Student: The target is a single-stranded DNA-binding protein from Clostridia: MLNKSILMGRLTADAETKTFDEKKRVSKFTLAVDRDYIDKEGNRDTDFIQIVAWNLPEKFIAKYLKKGELVAAEGRLQTRKYEKEEIHYVTELYADSVHPTNFKKNE

The starting binder is a nanobody: EVQLVESGGGLVQAGGFLRLSCELRGSFFGYHSVAWFRQAPGKEREFVAGMDSDANYAEFVKGRFTISRDNAKSTVYLQMSSLKPEDTAIYFCARIPLGSDVDNPSNAKYWGRGTQVTVSS

This is the structural model for those sequences.
């Protein structure tokens, strides 16, 4: 079924990356995505979207996935559940690609 | 819209070399996985080489071909050497989502039109 999301925002903190057996690597980070309107009180609300990206190169992560960096991500939404006293649902964007915004045009 | 444009194919004698290029065009090209596949007439499309965070090669081409990428130019290369008549095929580049196996053609989201490589004996 159709499941596609594209968004752009700023990292709220440096990406957290774990390396597994066979050199698989997962990076997790949150993008702050401002809404495109201001409410009646003069505030602009922000959506905080959790991103999961597999197998990004270490140099890419170090260069582009730092707090405050503006990036775009494209992928699909997936939910996870976990139980403590009750069932909790977390929705994450699993990236098919990650797009930095500070590339030079001529490189 | 994502476009993949292969070039560099042609006719070459056995033992020769070719360098294939695949330019990835379209909005929002960021980091993603890429792969080369090939298909000879009457055969299934088979994995040649791919690149997620590391280079990956099929056994039949290991040591003869090298995959590389230039992210600033949004271009992927396949340097082919010691070419054999068995390497004759249409070569396709493909874009693979991050985290998906690069050696499985069912994971490819986008394919190029292909470039013909013909190796004469």
């Amino acid at each position: 079924m159709l499941n596609k999301s594209i968004l752009m925002g700023r990292l709220t903190a440096d990406a957290e990356t774990k390396t597994f057996d066979e050199k698989k690597r997962v990076s997790k980070f949150t993008l702050a995505v401002d809404r495109d309107y201001i409410d009646k009180e003069g505030n602009r609300d922000t959506d905080f979207i959790q991103i999961v990206a597999w197998n990004l190169p270490e140099k890419f992560i170090a260069k582009y996935l730092k707090k405050g960096e503006l990036v775009a991500a494209e992928g699909r939404l997936q939910t996870r559940k976990y139980e403590k006293e009750e069932i909790h649902y977390v929705t994450e964007l699993y990236a098919d690609s990650v797009h930095p915004t500070n590339f030079k045009k001529n490189e | 819209e994502v476009q993949l444009v292969e070039s560099g194919g042609g006719l070459v004698q056995a033992g020769g070399f070719l360098r294939l290029s695949c330019e990835l065009r379209g909005s929002f090209f960021g980091y993603h996985s890429v792969a080369w596949f090939r298909q000879a007439p009457g055969k299934e499309r088979e994995f040649v080489a791919g690149m997620d965070s590391d280079a990956n090669y099929a056994e039949f081409v290991k040591g003869r071909f090298t995959i590389s990428r230039d992210n600033a130019k949004s271009t992927v290369y396949l340097q082919m050497s010691s070419l054999k008549p068995e390497d004759t095929a249409i070569y396709f580049c493909a874009r693979i989502p991050l985290g998906s196996d690069v050696d499985n053609p069912s994971n490819a989201k986008y394919w190029g039109r292909g470039t013909q490589v013909t190796v004469s004996s």

Where do they meet?

Tutor: The site includes the target's A95–H99 strand, nearby A72 and E74, the N55–P57 loop, helix residue F60 and the K23–R25 stretch. The nanobody approaches mainly through CDR1 and CDR3. Numbering is sequential along each chain. All structures and binding effects here are predictions and may be mistaken.

Student: What do F28I and S53F do together?

Tutor: They are predicted to be highly deleterious. In CDR1, F28 rests against target A72 and H99, with a backbone hydrogen bond to H99, while S53 in CDR2 only grazes target R25 and N55. The new design has no reliable pose, and either substitution could be responsible.

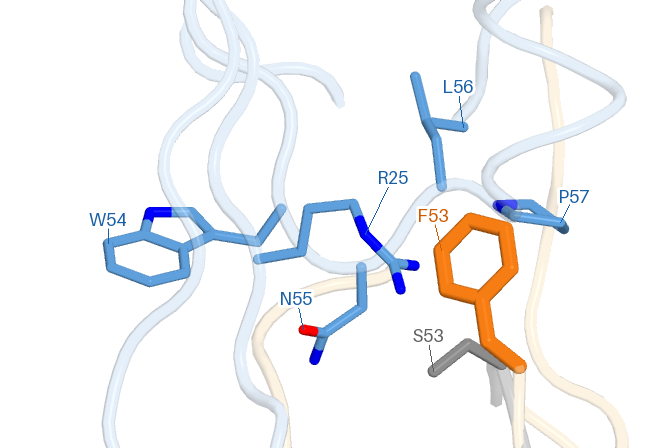
S53F, overlaid on the earlier pose near target R25 and N55, with the old side chain gray, the new one orange and target residues blue. Each close-up shows one of several predicted models, with close polar atoms joined by dashes; some don't hold up in repeat predictions, and the text doesn't count them.

Student: And Y31A with S53K?

Tutor: Expect a far weaker binder, with no dependable placement. Y31 in CDR1 covers target L56, P57 and F60 and makes a backbone hydrogen bond with V98. Alanine would leave that hydrophobic patch bare, although lysine near target R25 could also bring repulsion.

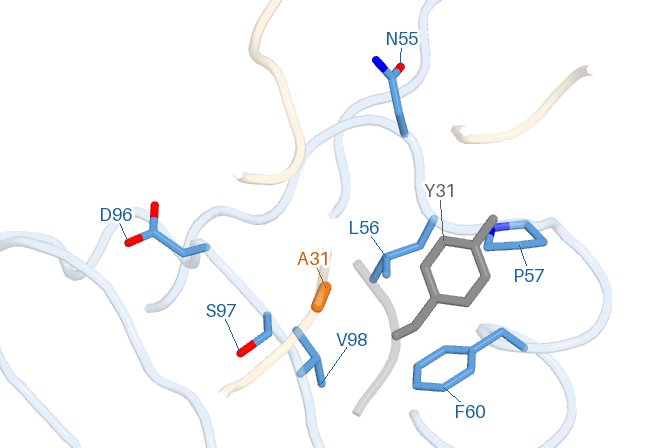
Y31A, overlaid on the earlier pose beside target L56, P57 and F60.

Student: How about L98R and G99D in CDR3?

Tutor: This pair is predicted to be very damaging. L98 lies against target L56, D96 and S97, pairing its backbone with D96, and G99 brushes target W54 and N55. The model cannot settle on a complex, perhaps because two charges replace a greasy side chain and a compact glycine.

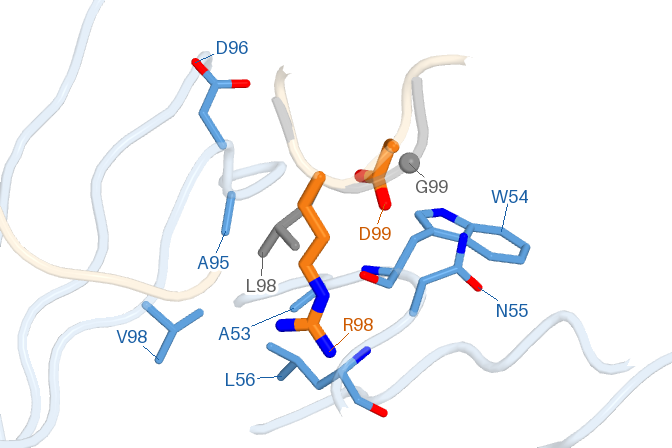
L98R and G99D, overlaid on the earlier pose near target W54, L56 and D96.

Student: What about F28P with R95G?

Tutor: They are expected to hurt badly, and no credible pose remains. Proline lacks F28's aromatic ring and backbone NH. Glycine cannot make the salt bridge to target E74 or the hydrogen bond to S97 that R95 supplies from CDR3. The two effects cannot be separated.

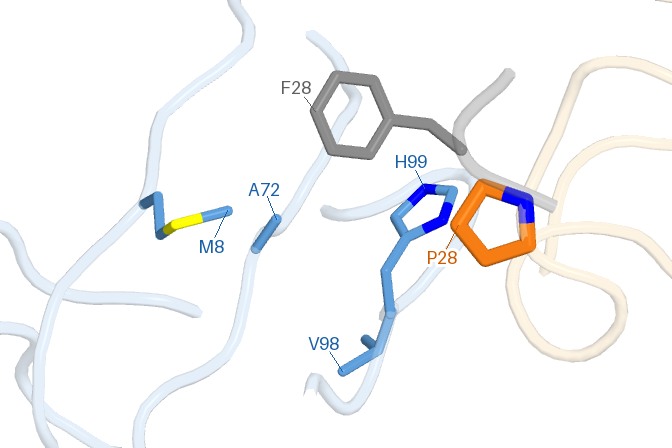
F28P, overlaid on the earlier pose by target A72 and H99.

Student: And R95W alone?

Tutor: It is predicted to be beneficial, and this design becomes the current lead. Tryptophan gives up arginine's polar contacts and lies against target D96 and S97, while binder K109 takes over the salt bridge to E74. The likely gain is a broad ring on the strand with the acid still paired.

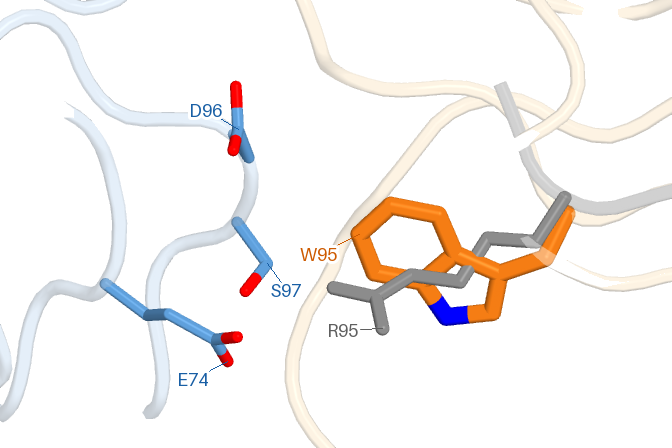
R95W with target E74, D96 and S97.

Student: What happens on adding W95H and L98F?

Tutor: The result is expected to be a much weaker binder, and its placement is uncertain. Both original residues sit against target D96 and S97. Histidine offers less surface than tryptophan, and phenylalanine may be too bulky for leucine's place.

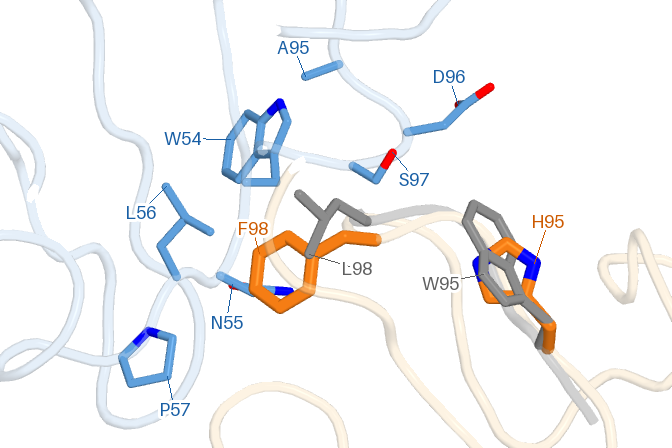
W95H and L98F, overlaid on the earlier pose near target L56, D96 and S97.

Student: How does Y31I fare?

Tutor: It is predicted to be severely damaging. With tyrosine gone from target L56, P57 and F60, no convincing pose emerges. Isoleucine is hydrophobic too, so the patch probably needs tyrosine's reach or flat shape as well.

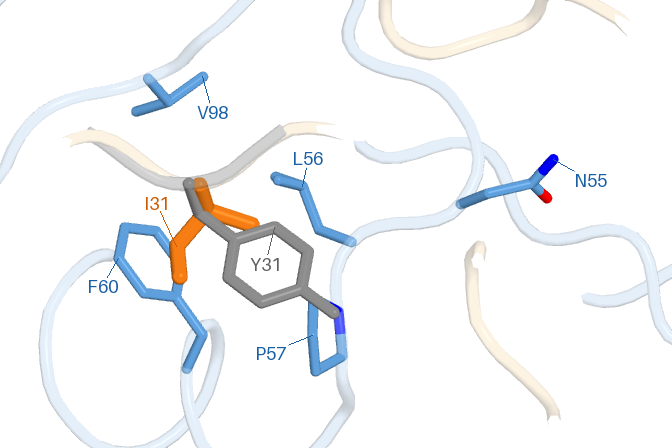
Y31I beside target L56, P57 and F60.

Student: And Y31Q with W95R?

Tutor: Together they are predicted to be strongly deleterious, leaving the complex unresolved. W95R restores the starting arginine, which did support a pose, so this is simply the starting design plus Y31Q. Polar glutamine seems a poor partner for target L56, P57 and F60.

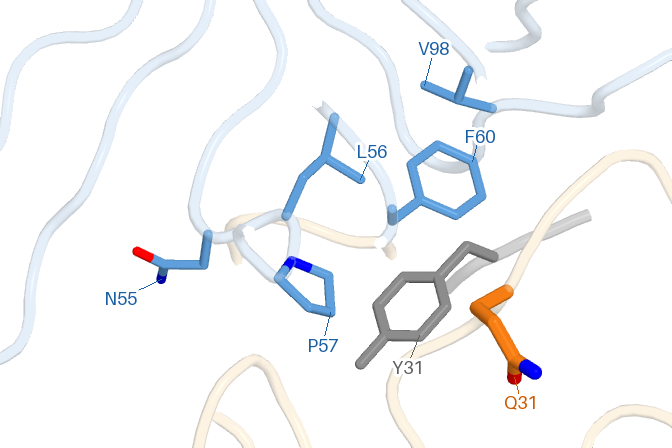
Y31Q, overlaid on the earlier pose facing target L56, P57 and F60.

Student: What about F29L with L98I?

Tutor: This is expected to be a weaker binder than the current lead. I98 keeps leucine's contacts, including the backbone bond to target D96. In CDR1, L29 skims target H99 as F29 does, and now F103 too. These contacts do not explain the drop.

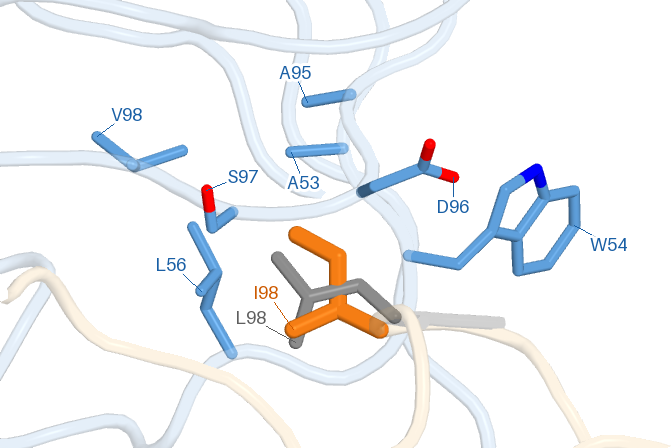
L98I with target L56, D96 and S97.

Student: And Y31K?

Tutor: Lysine is expected to hurt greatly, yielding no trustworthy pose. It has length, but it offers a flexible, charged chain where tyrosine lays a ring over target L56, P57 and F60. Reach alone appears insufficient.

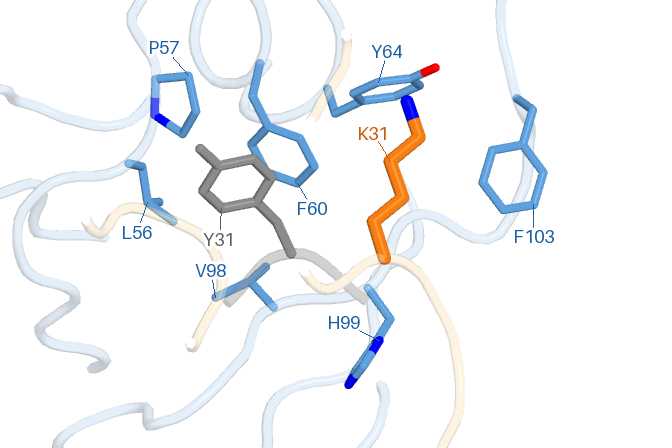
Y31K near target L56, P57 and F60.

Student: What do F28I and Y31F do?

Tutor: The prediction is that they are very damaging, with no clear binding arrangement. Y31F removes only a hydroxyl, while F28I takes away the ring resting on target H99. F28I also appears in an earlier design that loses its pose, so this does not establish that the hydroxyl is essential.

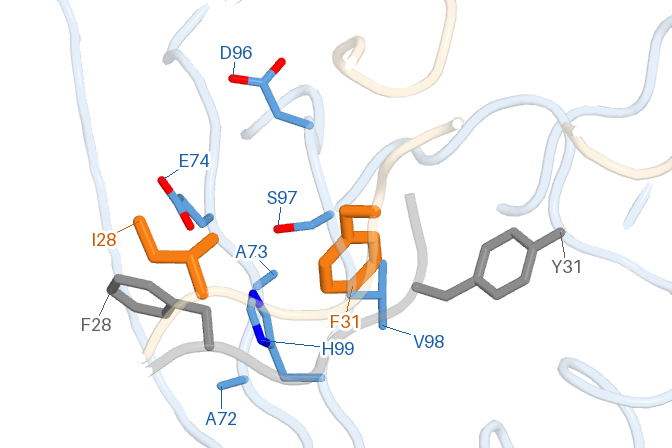
F28I and Y31F, overlaid on the earlier pose near target A72, V98 and H99.

Student: How about P97V with K109G?

Tutor: A far weaker binder is expected, without a well-defined pose. P97 touches target D96 and probably stiffens CDR3. K109, in the same loop, pairs with target E74 despite lying near positively charged K4. Losing either the rigidity or the salt bridge could account for this.

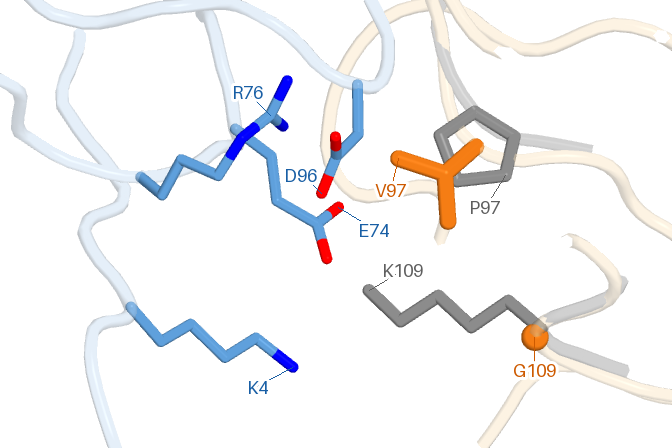
P97V and K109G, overlaid on the earlier pose by target K4, E74 and D96.

Student: And G99N?

Tutor: It is predicted to be markedly deleterious. The pose shifts, and light contact with target W54 and N55 becomes light contact with W54, Y94, A95 and D96. Perhaps the original arrangement has no room for a side chain, or needs a backbone bend that suits glycine.

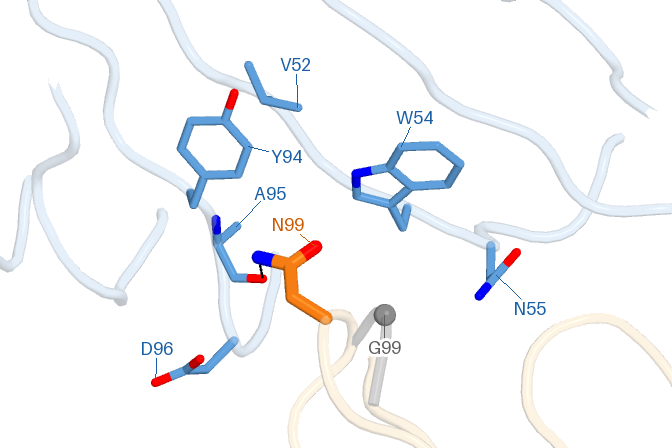
G99N among target W54, Y94, A95 and D96.

Student: What about Y31M and D52Y?

Tutor: They are expected to hurt substantially, and the model finds no reliable fit. Methionine removes the ring from the target's L56, P57 and F60 patch. In CDR2, a large tyrosine replaces an aspartate that just reaches target N55. Either could upset the interface.

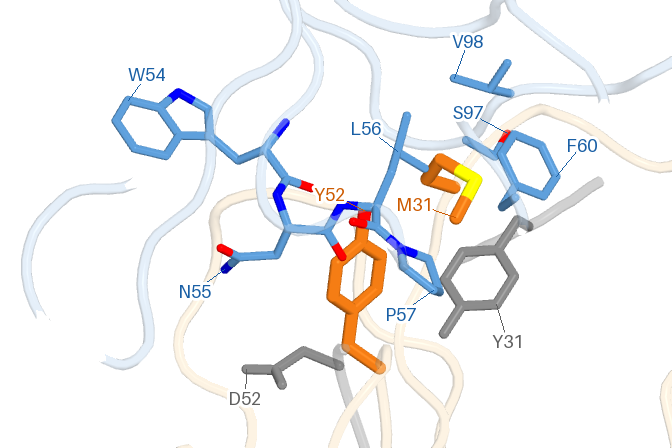
Y31M and D52Y, overlaid on the earlier pose near target N55, L56, P57 and F60.

Student: And F28Y?

Tutor: It is predicted to be neutral, so the current lead keeps F28. Tyrosine rests on target H99 just as phenylalanine does. The ring seems to provide the contact, with no evident benefit from the hydroxyl.

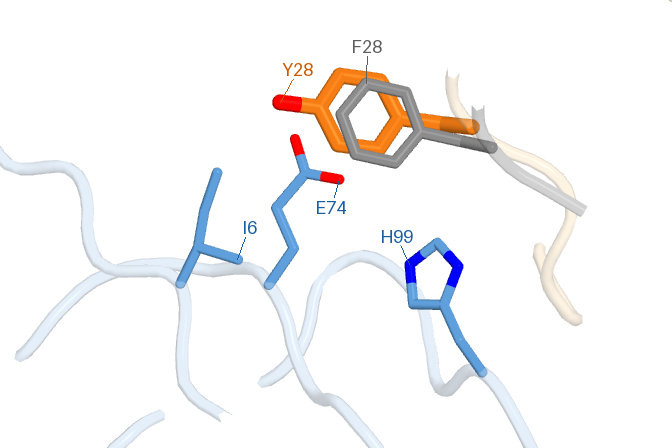
F28Y beside target H99.

Student: How do F29L and S53M fare?

Tutor: They are predicted to be advantageous, and both enter the current lead. Where serine makes only glancing contacts, M53 nestles against target K23, K24, R25 and N55 and forms a backbone hydrogen bond with N55. L29 gains a backbone bond to target H99. Methionine plausibly suits the long hydrocarbon stems of those basic residues, but neither substitution appears alone, so the credit cannot be divided.

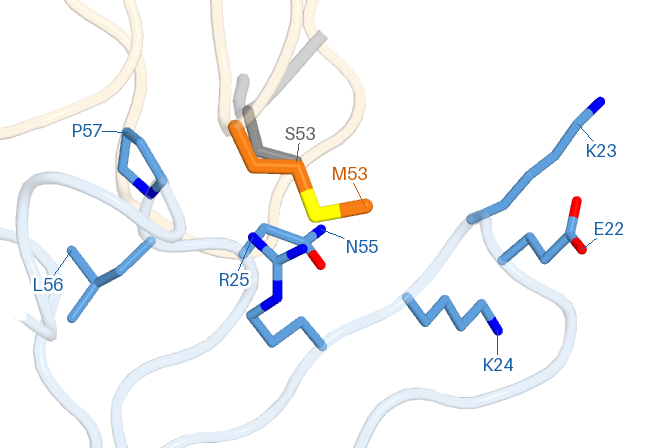
S53M with target K23, K24, R25 and N55.

Student: And S33A with K109R?

Tutor: This pair is expected to help, and it carries forward into the current lead. R109 keeps the salt bridge to target E74 and adds one to D96, which it also lies against, though target K4 remains close. Binder D52 now sits more snugly on target N55. Arginine's broad charged group plausibly serves both acids. Position 33 in CDR1 has no consistent target contact before or after, but could act indirectly.

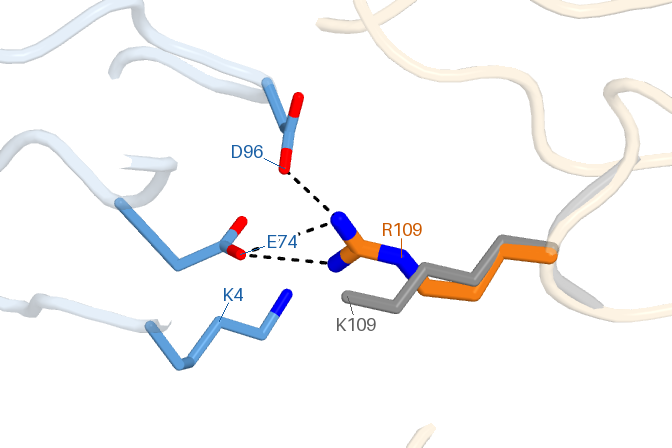
K109R with target K4, E74 and D96.

Student: What about D52A with R109L?

Tutor: These are predicted to be highly damaging, with no convincing complex. Leucine cannot form arginine's salt bridges to target E74 and D96, and alanine shortens the side chain meeting target N55. Any relief from repulsion by target K4 apparently fails to compensate.

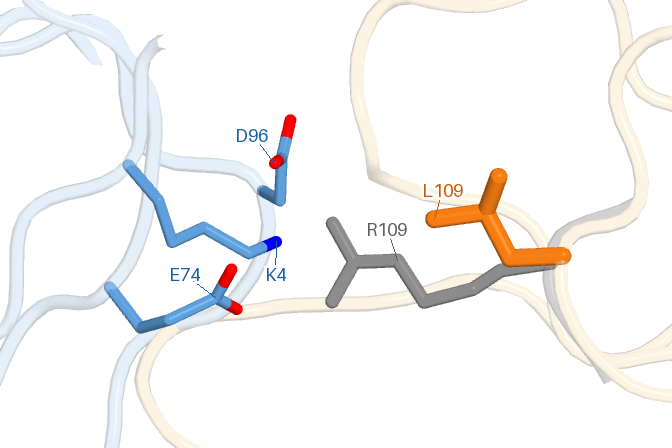
R109L, overlaid on the earlier pose near target K4, E74 and D96.

Student: And G99L?

Tutor: It gives what is expected to be a much weaker binder, whose position is uncertain. Glycine makes little contact with target W54 and N55, yet both polar asparagine and hydrophobic leucine fare badly in its place. That points to space or backbone shape as the constraint.

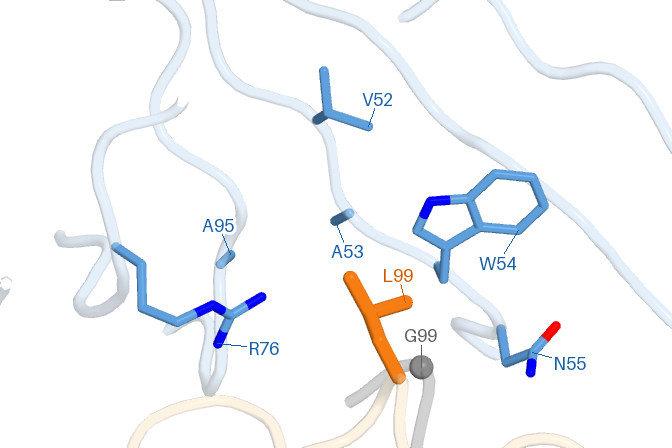
G99L, overlaid on the earlier pose by target W54 and N55.

Student: Which design comes out best overall?

Tutor: The one combining F29L, S33A, S53M, R95W and K109R: EVQLVESGGGLVQAGGFLRLSCELRGSFLGYHAVAWFRQAPGKEREFVAGMDMDANYAEFVKGRFTISRDNAKSTVYLQMSSLKPEDTAIYFCAWIPLGSDVDNPSNARYWGRGTQVTVSS

It is expected to be a far stronger binder than the start, though confidence in its interface is only moderate. Its framework also contributes, with binder N71 against target F103 and binder A72 against target K104 and E107.

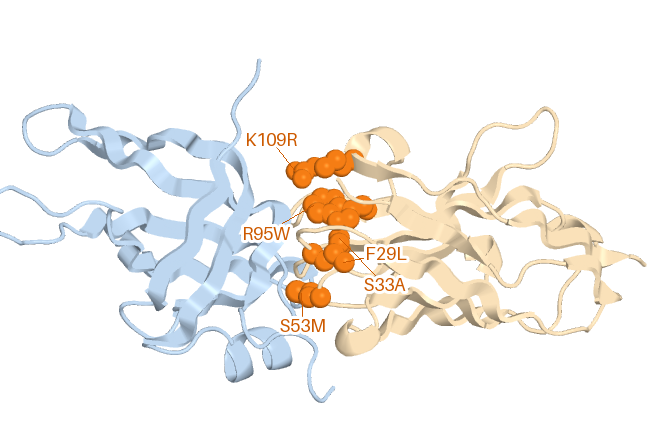
The final complex, with the target pale blue, the binder pale orange and side chains that differ from the start as orange spheres.

Student: So what does this target want from a binder?

Tutor: The predictions favor tyrosine at binder position 31 over the target's L56, P57 and F60, and an aromatic ring at 28 against H99. Along target D96 and S97, they favor W95, P97 and L98, with backbone hydrogen bonds running from binder 98, 31 and 29 to the same strand. They also favor a positive side chain at 109 for target E74 and D96, and methionine at 53 against target K23–R25 and N55, although the evidence for both comes from paired substitutions.

They argue most directly against nonaromatic replacements for Y31 and against adding a side chain at G99. Removing the ring at 28 or the charge at 109 also looks risky.